# Designing a minibinder for an exposed strand edge

The edge of a β-strand offers backbone hydrogen bonds, but water satisfies those well already. A binder has to line up a strand of its own against the edge and also fit the side chains beside it, here a mix of aromatic, aliphatic and charged groups. The target is a DUF4265 domain-containing protein from Acinetobacter chinensis. All the structures and binding changes described here come from computation, and none from experiment.

Target sequence: MIYHKVGVNYINLDNEDDYEWLVCVKNDQNSYKVKSLPFFINHFALDDIITVNINDISGVYICGERIQSSGSSIIRIIFYNLTTDFIDSVINYLDSLGCTCGSMAKHFYSINIPENVDYQSLEKYMNSFYISNLEYSEGCISDKHWSDMKKI

Starting minibinder, 89 residues: MKKYTIIIEVDGREFKLSGEYDDEIADFYEDFSRSSAEEIEMEIAMLLFFYFPNIVSLSIEIDLEDDDPIDPEDLREFIKKIFEELEEE

The predicted pose of the binder on its target:
Amino acid sequence: MIYHKVGVNYINLDNEDDYEWLVCVKNDQNSYKVKSLPFFINHFALDDIITVNINDISGVYICGERIQSSGSSIIRIIFYNLTTDFIDSVINYLDSLGCTCGSMAKHFYSINIPENVDYQSLEKYMNSFYISNLEYSEGCISDKHWSDMKKI
Amino acid sequence: MKKYTIIIEVDGREFKLSGEYDDEIADFYEDFSRSSAEEIEMEIAMLLFFYFPNIVSLSIEIDLEDDDPIDPEDLREFIKKIFEELEEE
Repeated sequence: MIYHKVGVNYINLDNEDDYEWLVCVKNDQNSYKVKSLPFFINHFALDDIITVNINDISGVYICGERIQSSGSSIIRIIFYNLTTDFIDSVINYLDSLGCTCGSMAKHFYSINIPENVDYQSLEKYMNSFYISNLEYSEGCISDKHWSDMKKI
Repeated sequence: MKKYTIIIEVDGREFKLSGEYDDEIADFYEDFSRSSAEEIEMEIAMLLFFYFPNIVSLSIEIDLEDDDPIDPEDLREFIKKIFEELEEE
């Protein structure tokens, strides 16, 4: 398979322009599929289809627009309780639902939530924790997962 | 005996690993045997893109005869050799 490194511009925690680099595969002649977990950007989830602009001089691929959602969503977790058993209990549960979990540091995870996971149930699970143990934030939330939250 | 092939094309260069292993040895590599060819490709791609910032694309093909594991030491040595050759440029 042919893999491409694609840059996505965002504003970082220091309020400066920055790039997050994603691994993508070609989908069609003019589209690419996101294959690596985004940690900082809020634009995409795994398997989203995007356009790419190629810099004529450097040959660098820069993300254009999302043209198709995979139905997956992204959340990020910051752990304050850093005991291995606690972190593993949360991550193993999310993995058991079919989520893809990756970390940049012991305390910082990005989680891809596939379309088939009921987001209302996932949100309830994440909200069951005391803030002293963890916090989570929403990155990219799909239309399907927004719809899950509207069901009563 | 089971066979595997890994082909990586990067920066106009081709690297090839192929080998054989018997089923008894394959059973000892449980952790690696649970990874799909696609998961292995992704790990390799992310590693190469991170270490060599000037690389913008690469091609990886993995052919596993029966979804059996690649020897982790063979894979590790293969990746090390790729790093050494790319660093020489």

The binder's third strand and the loop before it hydrogen-bond to the backbone of target Met1, Tyr3 and Lys5. Its second helix covers target Tyr3 and Val23 and reaches target Lys35 and Ser36. Every swap is in the binder, and each mutant is compared with the reference, meaning the best design so far.

## Mutant 1

The swaps are Met42Ile, Val56Ser and Leu58Val. Helical Met42 touches target Tyr3, Val23, Lys35 and Ser36. Loop residue Val56 pairs its backbone with target Lys5, while strand residue Leu58 both pairs with and leans against target Tyr3.

Predicted affinity rises, and this mutant becomes the reference. The backbone bonds survive, Val58 gives up the side-chain contact, and Ile42 touches target Tyr3 and Lys35. Binder Ala45 and Met46 now reach target Val23. Shorter side chains may let the helix settle closer, though no single swap can be credited.

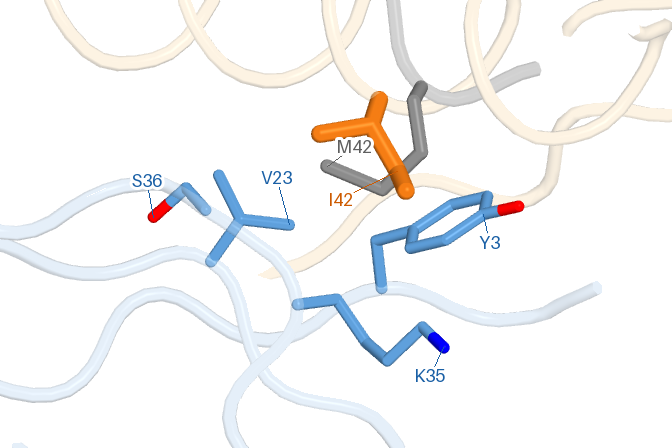
Met42Ile, with the old side chain gray, the new one orange, and target Tyr3, Val23, Lys35 and Ser36 blue. Dashes in these pictures mark polar contacts in a single prediction; only those that persist from model to model count as bonds in the text.

## Mutant 2

Ile42Pro changes the helix residue lying against target Tyr3 and Lys35. Ile60Gln changes a strand residue that bonds to the backbone of target Met1 and touches target Tyr3.

Predicted affinity falls steeply, and the reference stands. The binder can no longer be placed reliably. Proline lacks the amide hydrogen a helix uses, and glutamine makes a nonpolar contact polar, so either could be responsible.

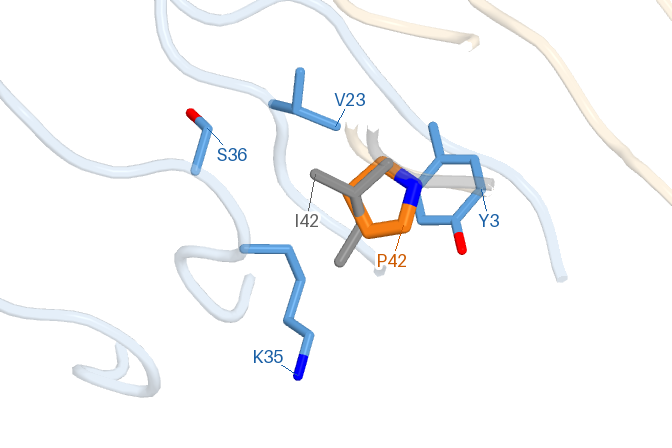
Ile42Pro beside target Tyr3, Val23, Lys35 and Ser36.

## Mutant 3

This mutant combines Glu41Asp, Ala45Ser and Ile55Met. In the helix, Glu41 touches and hydrogen-bonds to target Tyr3, and Ala45 meets target Tyr3 and Val23. In the loop, Ile55 makes a backbone hydrogen bond to target Lys5.

The set is predicted to be very harmful and is dropped. Asp41 and Ser45 keep their predecessors' contacts, but Met55 only grazes target Lys5, and binder Met46 loses target Val23. A shifted loop, or a hydroxyl in a nonpolar spot, may explain the cost.

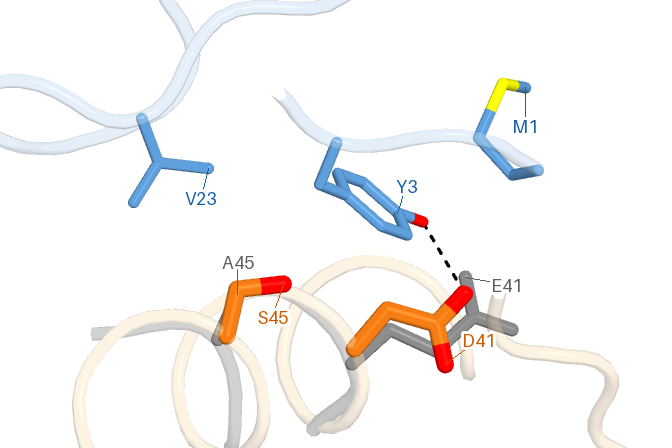
Ala45Ser and Glu41Asp with target Met1, Tyr3 and Val23.

## Mutant 4

Glu41Phe, Ala45Val and Ile60Glu all replace residues touching target Tyr3. Ala45 also meets target Val23, and Ile60 pairs with target Met1.

A large fall in predicted affinity leaves the reference in place. No dependable arrangement of the complex emerges. Added bulk on the helix could crowd the tyrosine, and glutamate at position 60 could be costly to remove from water.

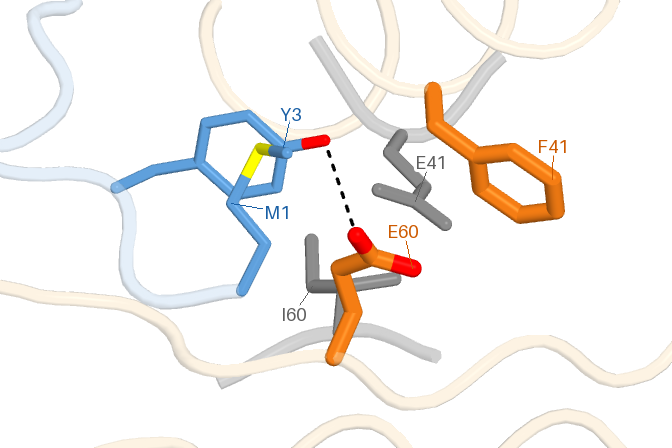
Ile60Glu and Glu41Phe near target Met1 and Tyr3.

## Mutant 5

Here the swaps are Glu38Lys, Ile55Arg and Ile60Asp. Helical Glu38 forms a salt bridge with target Lys35, Ile55 bonds to target Lys5, and Ile60 contacts target Met1 and Tyr3.

Predicted affinity falls sharply, so none is kept. With the binding geometry uncertain, repulsion is only a plausible reading: Lys38 and Arg55 would each bring positive charge near a target lysine. Asp60 also removes a hydrophobic side chain.

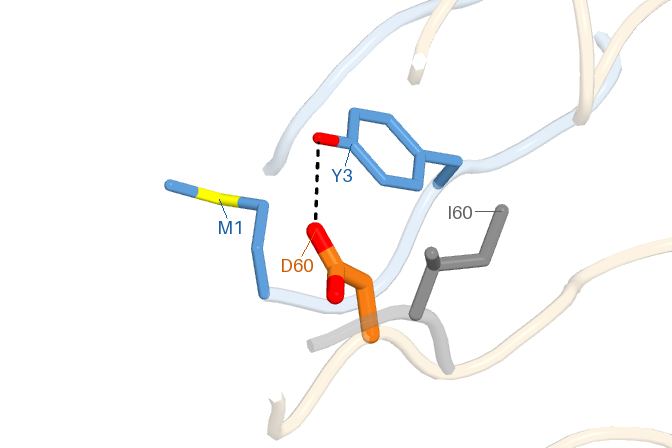
Ile60Asp with target Met1 and Tyr3.

## Mutant 6

Ile42Phe comes with Phe49Arg and Phe52Ile. Ile42 touches target Tyr3 and Lys35, helical Phe49 spreads across target Tyr3, His4, Lys5 and Val23, and loop residue Phe52 just brushes target Lys5.

These swaps are predicted to be severely harmful and are discarded. The model finds no convincing way to seat the binder. Trading a broad aromatic contact for a cation beside target Lys5 is a likely liability, although the other swaps may contribute.

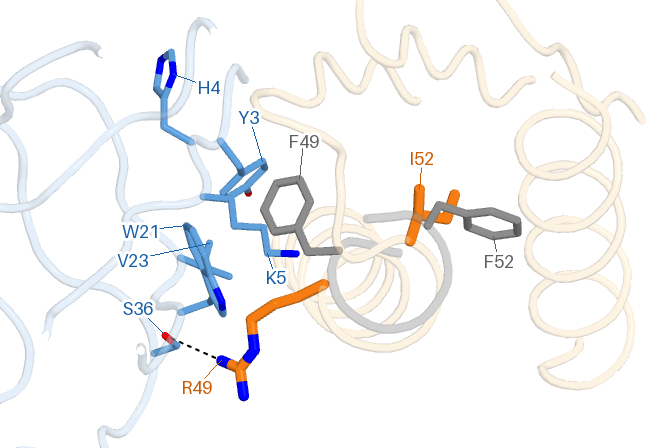
Phe49Arg and Phe52Ile among target Tyr3, His4, Lys5, Trp21, Val23 and Ser36.

## Mutant 7

The swaps are Met46Gln, Ile55Val and Val58Ala. Helical Met46 rests against target Val23 and Ser36, while Ile55 and Val58 make backbone bonds to target Lys5 and Tyr3, respectively.

The combination is predicted to be harmless but offers no clear gain, so the reference stays. All these contacts persist. Backbone bonds can survive smaller side chains, and glutamine has roughly methionine's reach, which probably explains the tolerance.

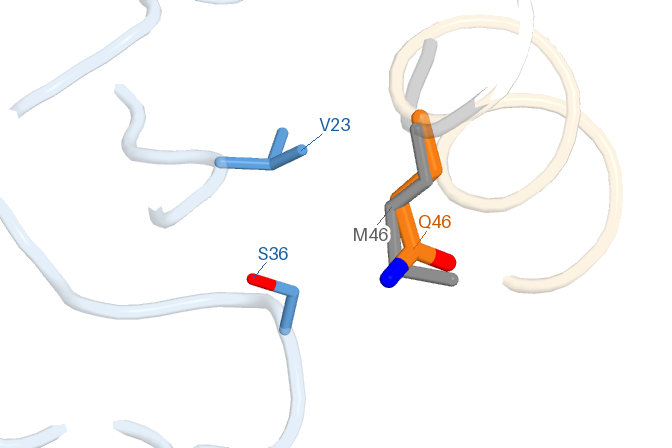
Met46Gln next to target Val23 and Ser36.

## Mutant 8

Glu41Ala shortens the helix residue that touches and hydrogen-bonds to target Tyr3. Pro69Val alters a loop with no lasting target contact.

The pair is predicted to be helpful, and both swaps enter the reference. Ala41 still touches target Tyr3 without the hydrogen bond, and binder Ile42 loses that tyrosine, so the contacts do not explain the gain. Alanine may stabilize the helix and avoid desolvating a carboxylate, but its effect is not separated from that of Val69.

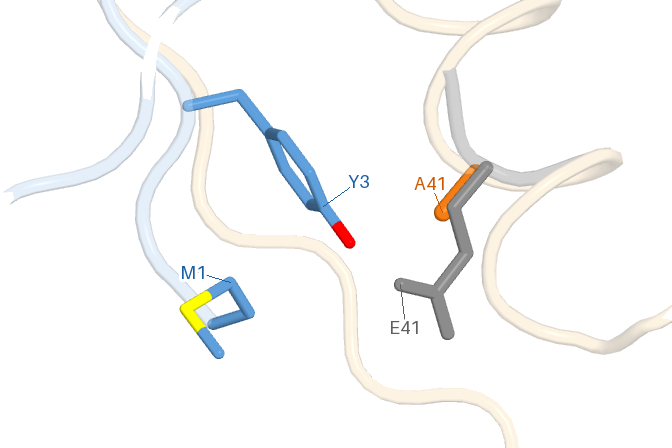
Glu41Ala beside target Met1 and Tyr3.

## Mutant 9

Ile42Tyr is paired with Val58Met. In the current reference, Ile42 lies against target Lys35 and Ser36, and Val58 pairs with the backbone of target Tyr3.

Predicted affinity falls a long way, and the mutant is set aside. Its position on the target is unresolved. An aromatic ring may not fit where isoleucine and methionine do, or the longer side chain at 58 may disturb the strand.

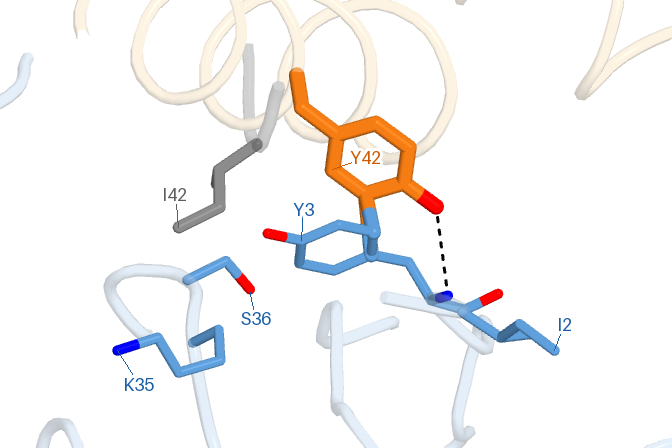
Ile42Tyr with target Ile2, Tyr3, Lys35 and Ser36.

## Mutant 10

Lys3Pro and Leu17Phe affect the binder's first and second strands, at positions with no regular target contact. Ser59Asp changes a third-strand residue that lightly touches target Met1 and Ile2.

Together they are predicted to be very harmful, and the reference holds. There is no trustworthy complex to inspect. Proline in a strand or extra bulk could upset the fold, while aspartate could weaken the pairing strand.

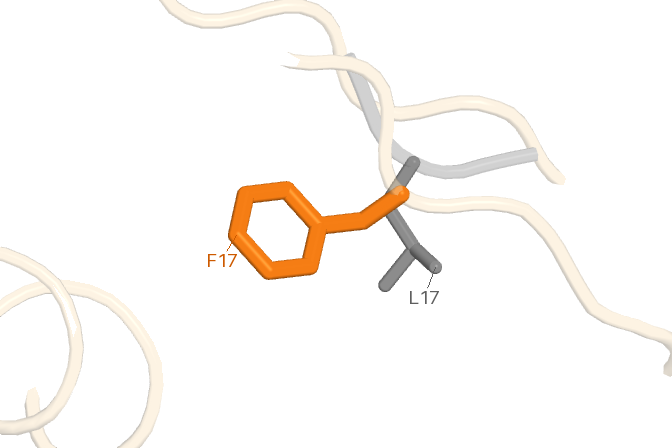
Leu17Phe, overlaid on the reference pose, with no target residue near enough to draw.

## Mutant 11

Phe52Asn and Ile55Asp both sit in the loop before the third strand. Phe52 skims target Lys5, and Ile55 bonds to it through the backbone.

The result is a steep fall in predicted affinity, and neither swap is retained. No clear binding mode remains. These hydrophobic side chains may anchor the loop and position its backbone, which would fit the earlier tolerance of valine at 55.

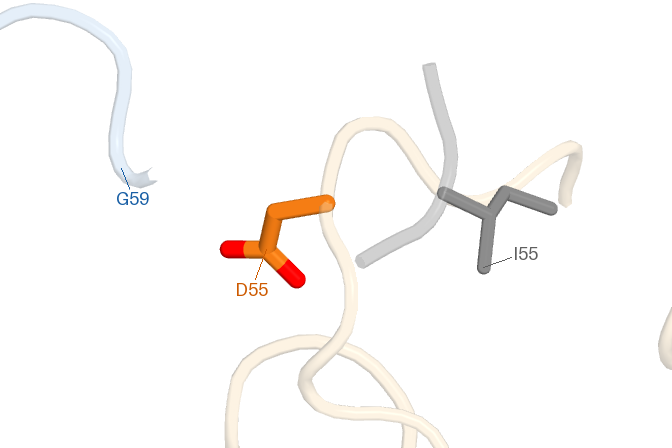
Ile55Asp, overlaid on the reference pose, near target Gly59.

## Mutant 12

Ile42Tyr, Pro53Tyr and Ile60Phe each introduce a ring of aromatic character. Ile42 meets target Lys35 and Ser36, loop residue Pro53 makes a backbone bond to target Lys5, and Ile60 contacts target Met1 and Tyr3.

Predicted affinity falls heavily, leaving the reference unchanged. The new contacts cannot be assigned. Crowding is plausible, since every aromatic tried at 42 accompanies a large loss, though always alongside other swaps.

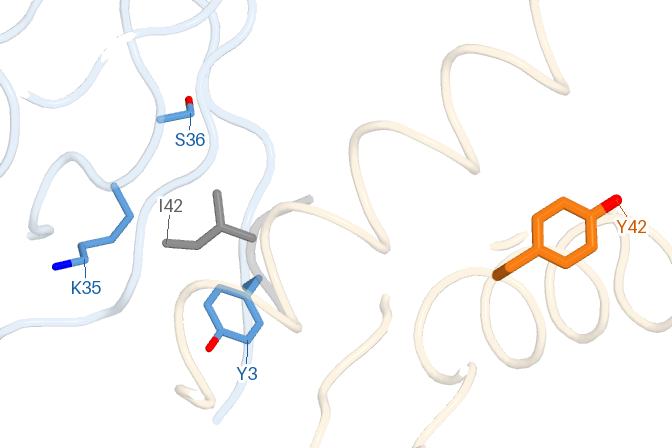
Ile42Tyr, overlaid on the reference pose, with target Tyr3, Lys35 and Ser36.

## Mutant 13

Arg13Lys, in the second strand, and Phe28Glu, in the first helix, change residues without persistent target contacts. Met46Glu changes one that touches target Val23 and Ser36.

Predicted affinity rises, and all three are carried forward. Glu46 keeps the same partners and the other two gain none, so the contacts give no explanation. Extra negative charge might suit a site bearing lysines, or the effect may lie within the binder's fold.

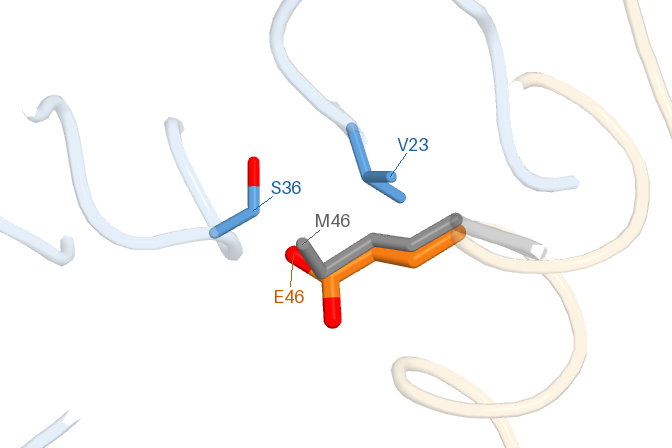
Met46Glu against target Val23 and Ser36.

## Mutant 14

The swaps are Asp11Lys in a loop, Ser59Asp in the pairing strand and Lys81Glu in the third helix. Only Ser59 reaches the target, grazing its Met1 and Ile2.

This set is predicted to be strongly harmful and is not adopted. The binder has no well-defined placement. Suspicion falls on Ser59Asp, which is shared with mutant 10, although the charge reversals could matter too.

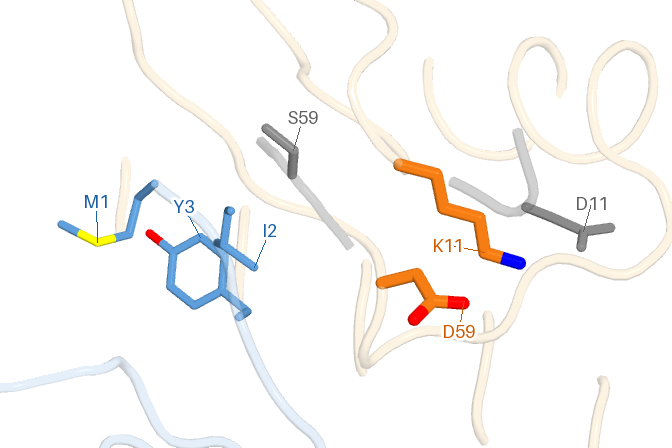
Ser59Asp and Asp11Lys, overlaid on the reference pose, with target Met1, Ile2 and Tyr3.

## Mutant 15

Met1Gly changes the binder's own first residue, which has no stable target contact. It comes with Ser59Asp, at the serine bordering target Met1 and Ile2.

Predicted affinity falls far below that of the reference, which is retained. Again the complex is unresolved. A swap at the chain's tip seems unlikely to cost so much, which strengthens the case against Asp59.

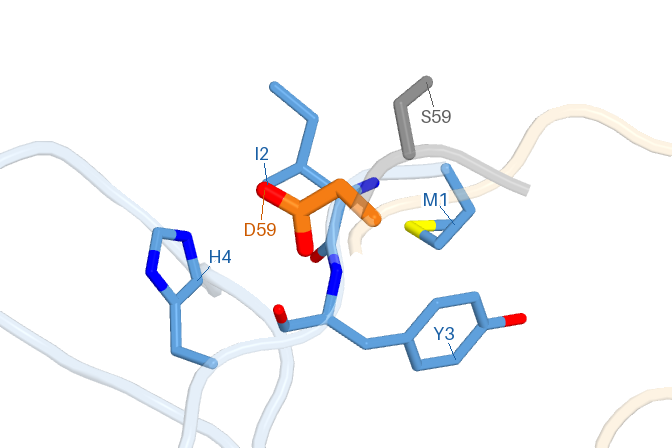
Ser59Asp, overlaid on the reference pose, along target Met1, Ile2, Tyr3 and His4.

## Mutant 16

Asp27Glu and Glu77Asn lie in the first and third helices, where neither original residue consistently meets the target. Ser59Asp again replaces the light contact with target Met1 and Ile2.

The mutant is dropped after a large fall in predicted affinity, with no reliable interface to read. Aspartate is a poor strand former, so it may disrupt backbone pairing even where serine's side chain does little.

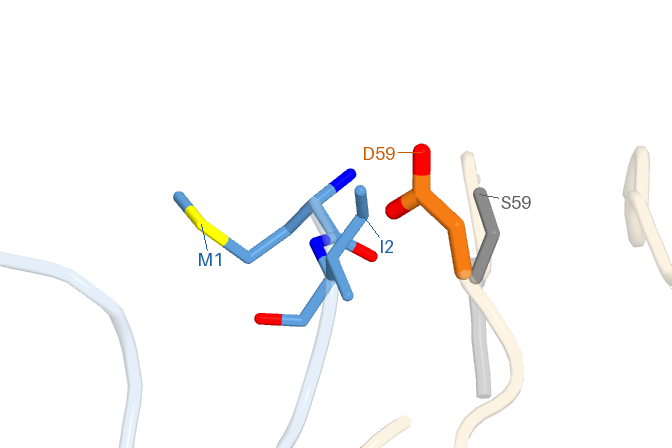
Ser59Asp, overlaid on the reference pose, beside target Met1 and Ile2.

## Mutant 17

Ser59Asp and Glu61Asp both lie in the pairing strand. Ser59 brushes target Met1 and Ile2, and Glu61 hydrogen-bonds to the backbone of target Met1.

The pair is predicted to be highly harmful, and the reference remains. The binder's placement is uncertain, and the shorter Asp61 might miss its partner. Still, Asp59 has now accompanied a large loss in five different combinations, making it the simplest common explanation.

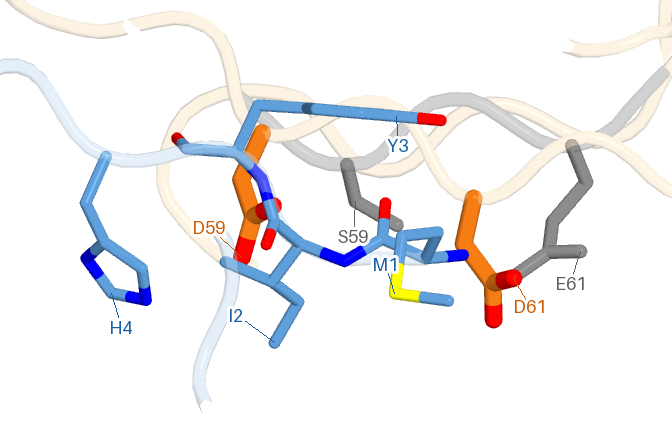
Ser59Asp and Glu61Asp, overlaid on the reference pose, with target Met1, Ile2, Tyr3 and His4.

## Mutant 18

Glu46Met, Ser56Val and Val69Pro each restore a starting residue. Glu46 touches target Val23 and Ser36, Ser56 pairs with the backbone of target Lys5, and Val69 has no lasting contact.

Predicted affinity is essentially unchanged, and the reference is kept. The contacts at these positions also stay the same. Unless opposing effects cancel, the gains in mutants 1, 8 and 13 probably owe more to their other swaps.

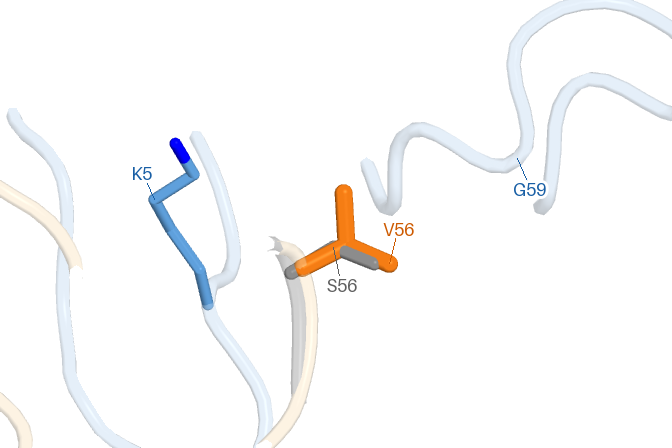
Ser56Val near target Lys5 and Gly59.

## What this target wants from a binder

The best design is mutant 13, whose predicted affinity is far above that of the start. It carries Arg13Lys, Phe28Glu, Glu41Ala, Met42Ile, Met46Glu, Val56Ser, Leu58Val and Pro69Val.

Final sequence: MKKYTIIIEVDGKEFKLSGEYDDEIADEYEDFSRSSAEEIAIEIAELLFFYFPNISSVSIEIDLEDDDVIDPEDLREFIKKIFEELEEE

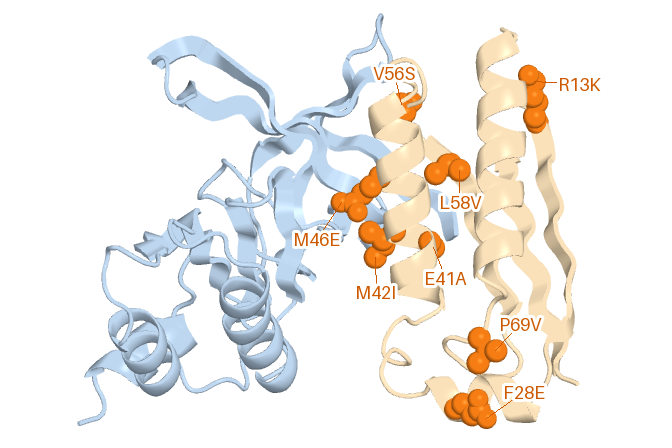
The final complex, with the target pale blue, the binder pale orange and side chains that differ from the start as orange spheres.

The predictions favor an intact run of backbone hydrogen bonds: binder Pro53, Ile55 and Ser56 to target Lys5, binder Val58 to target Tyr3, and binder Ile60 to target Met1. Some side chains along this run can vary. Isoleucine or valine suits position 55, serine or valine suits 56, and valine or alanine suits 58.

They also favor a close, nonpolar cover over target Tyr3 and Val23, supplied by the binder's small Ala41 and Ala45, aromatic Phe49 and branched Ile60. Binder Ile42 provides a compact contact with target Lys35, while position 46 accepts methionine, glutamine or glutamate. Around this patch, binder Glu38 forms a salt bridge with target Lys35, and binder Arg34 and Glu61 hydrogen-bond to the backbones of target Asp95 and Met1, respectively.

The clearest thing the predictions disfavor is aspartate at binder position 59. Large predicted losses also accompany proline or aromatics at 42, replacements for Ala45, methionine or charged residues at 55, polar or aromatic residues at 60, and positive charges at 38 or 49. Each of these appears only in combination with other swaps, so the warnings about individual positions remain inferences.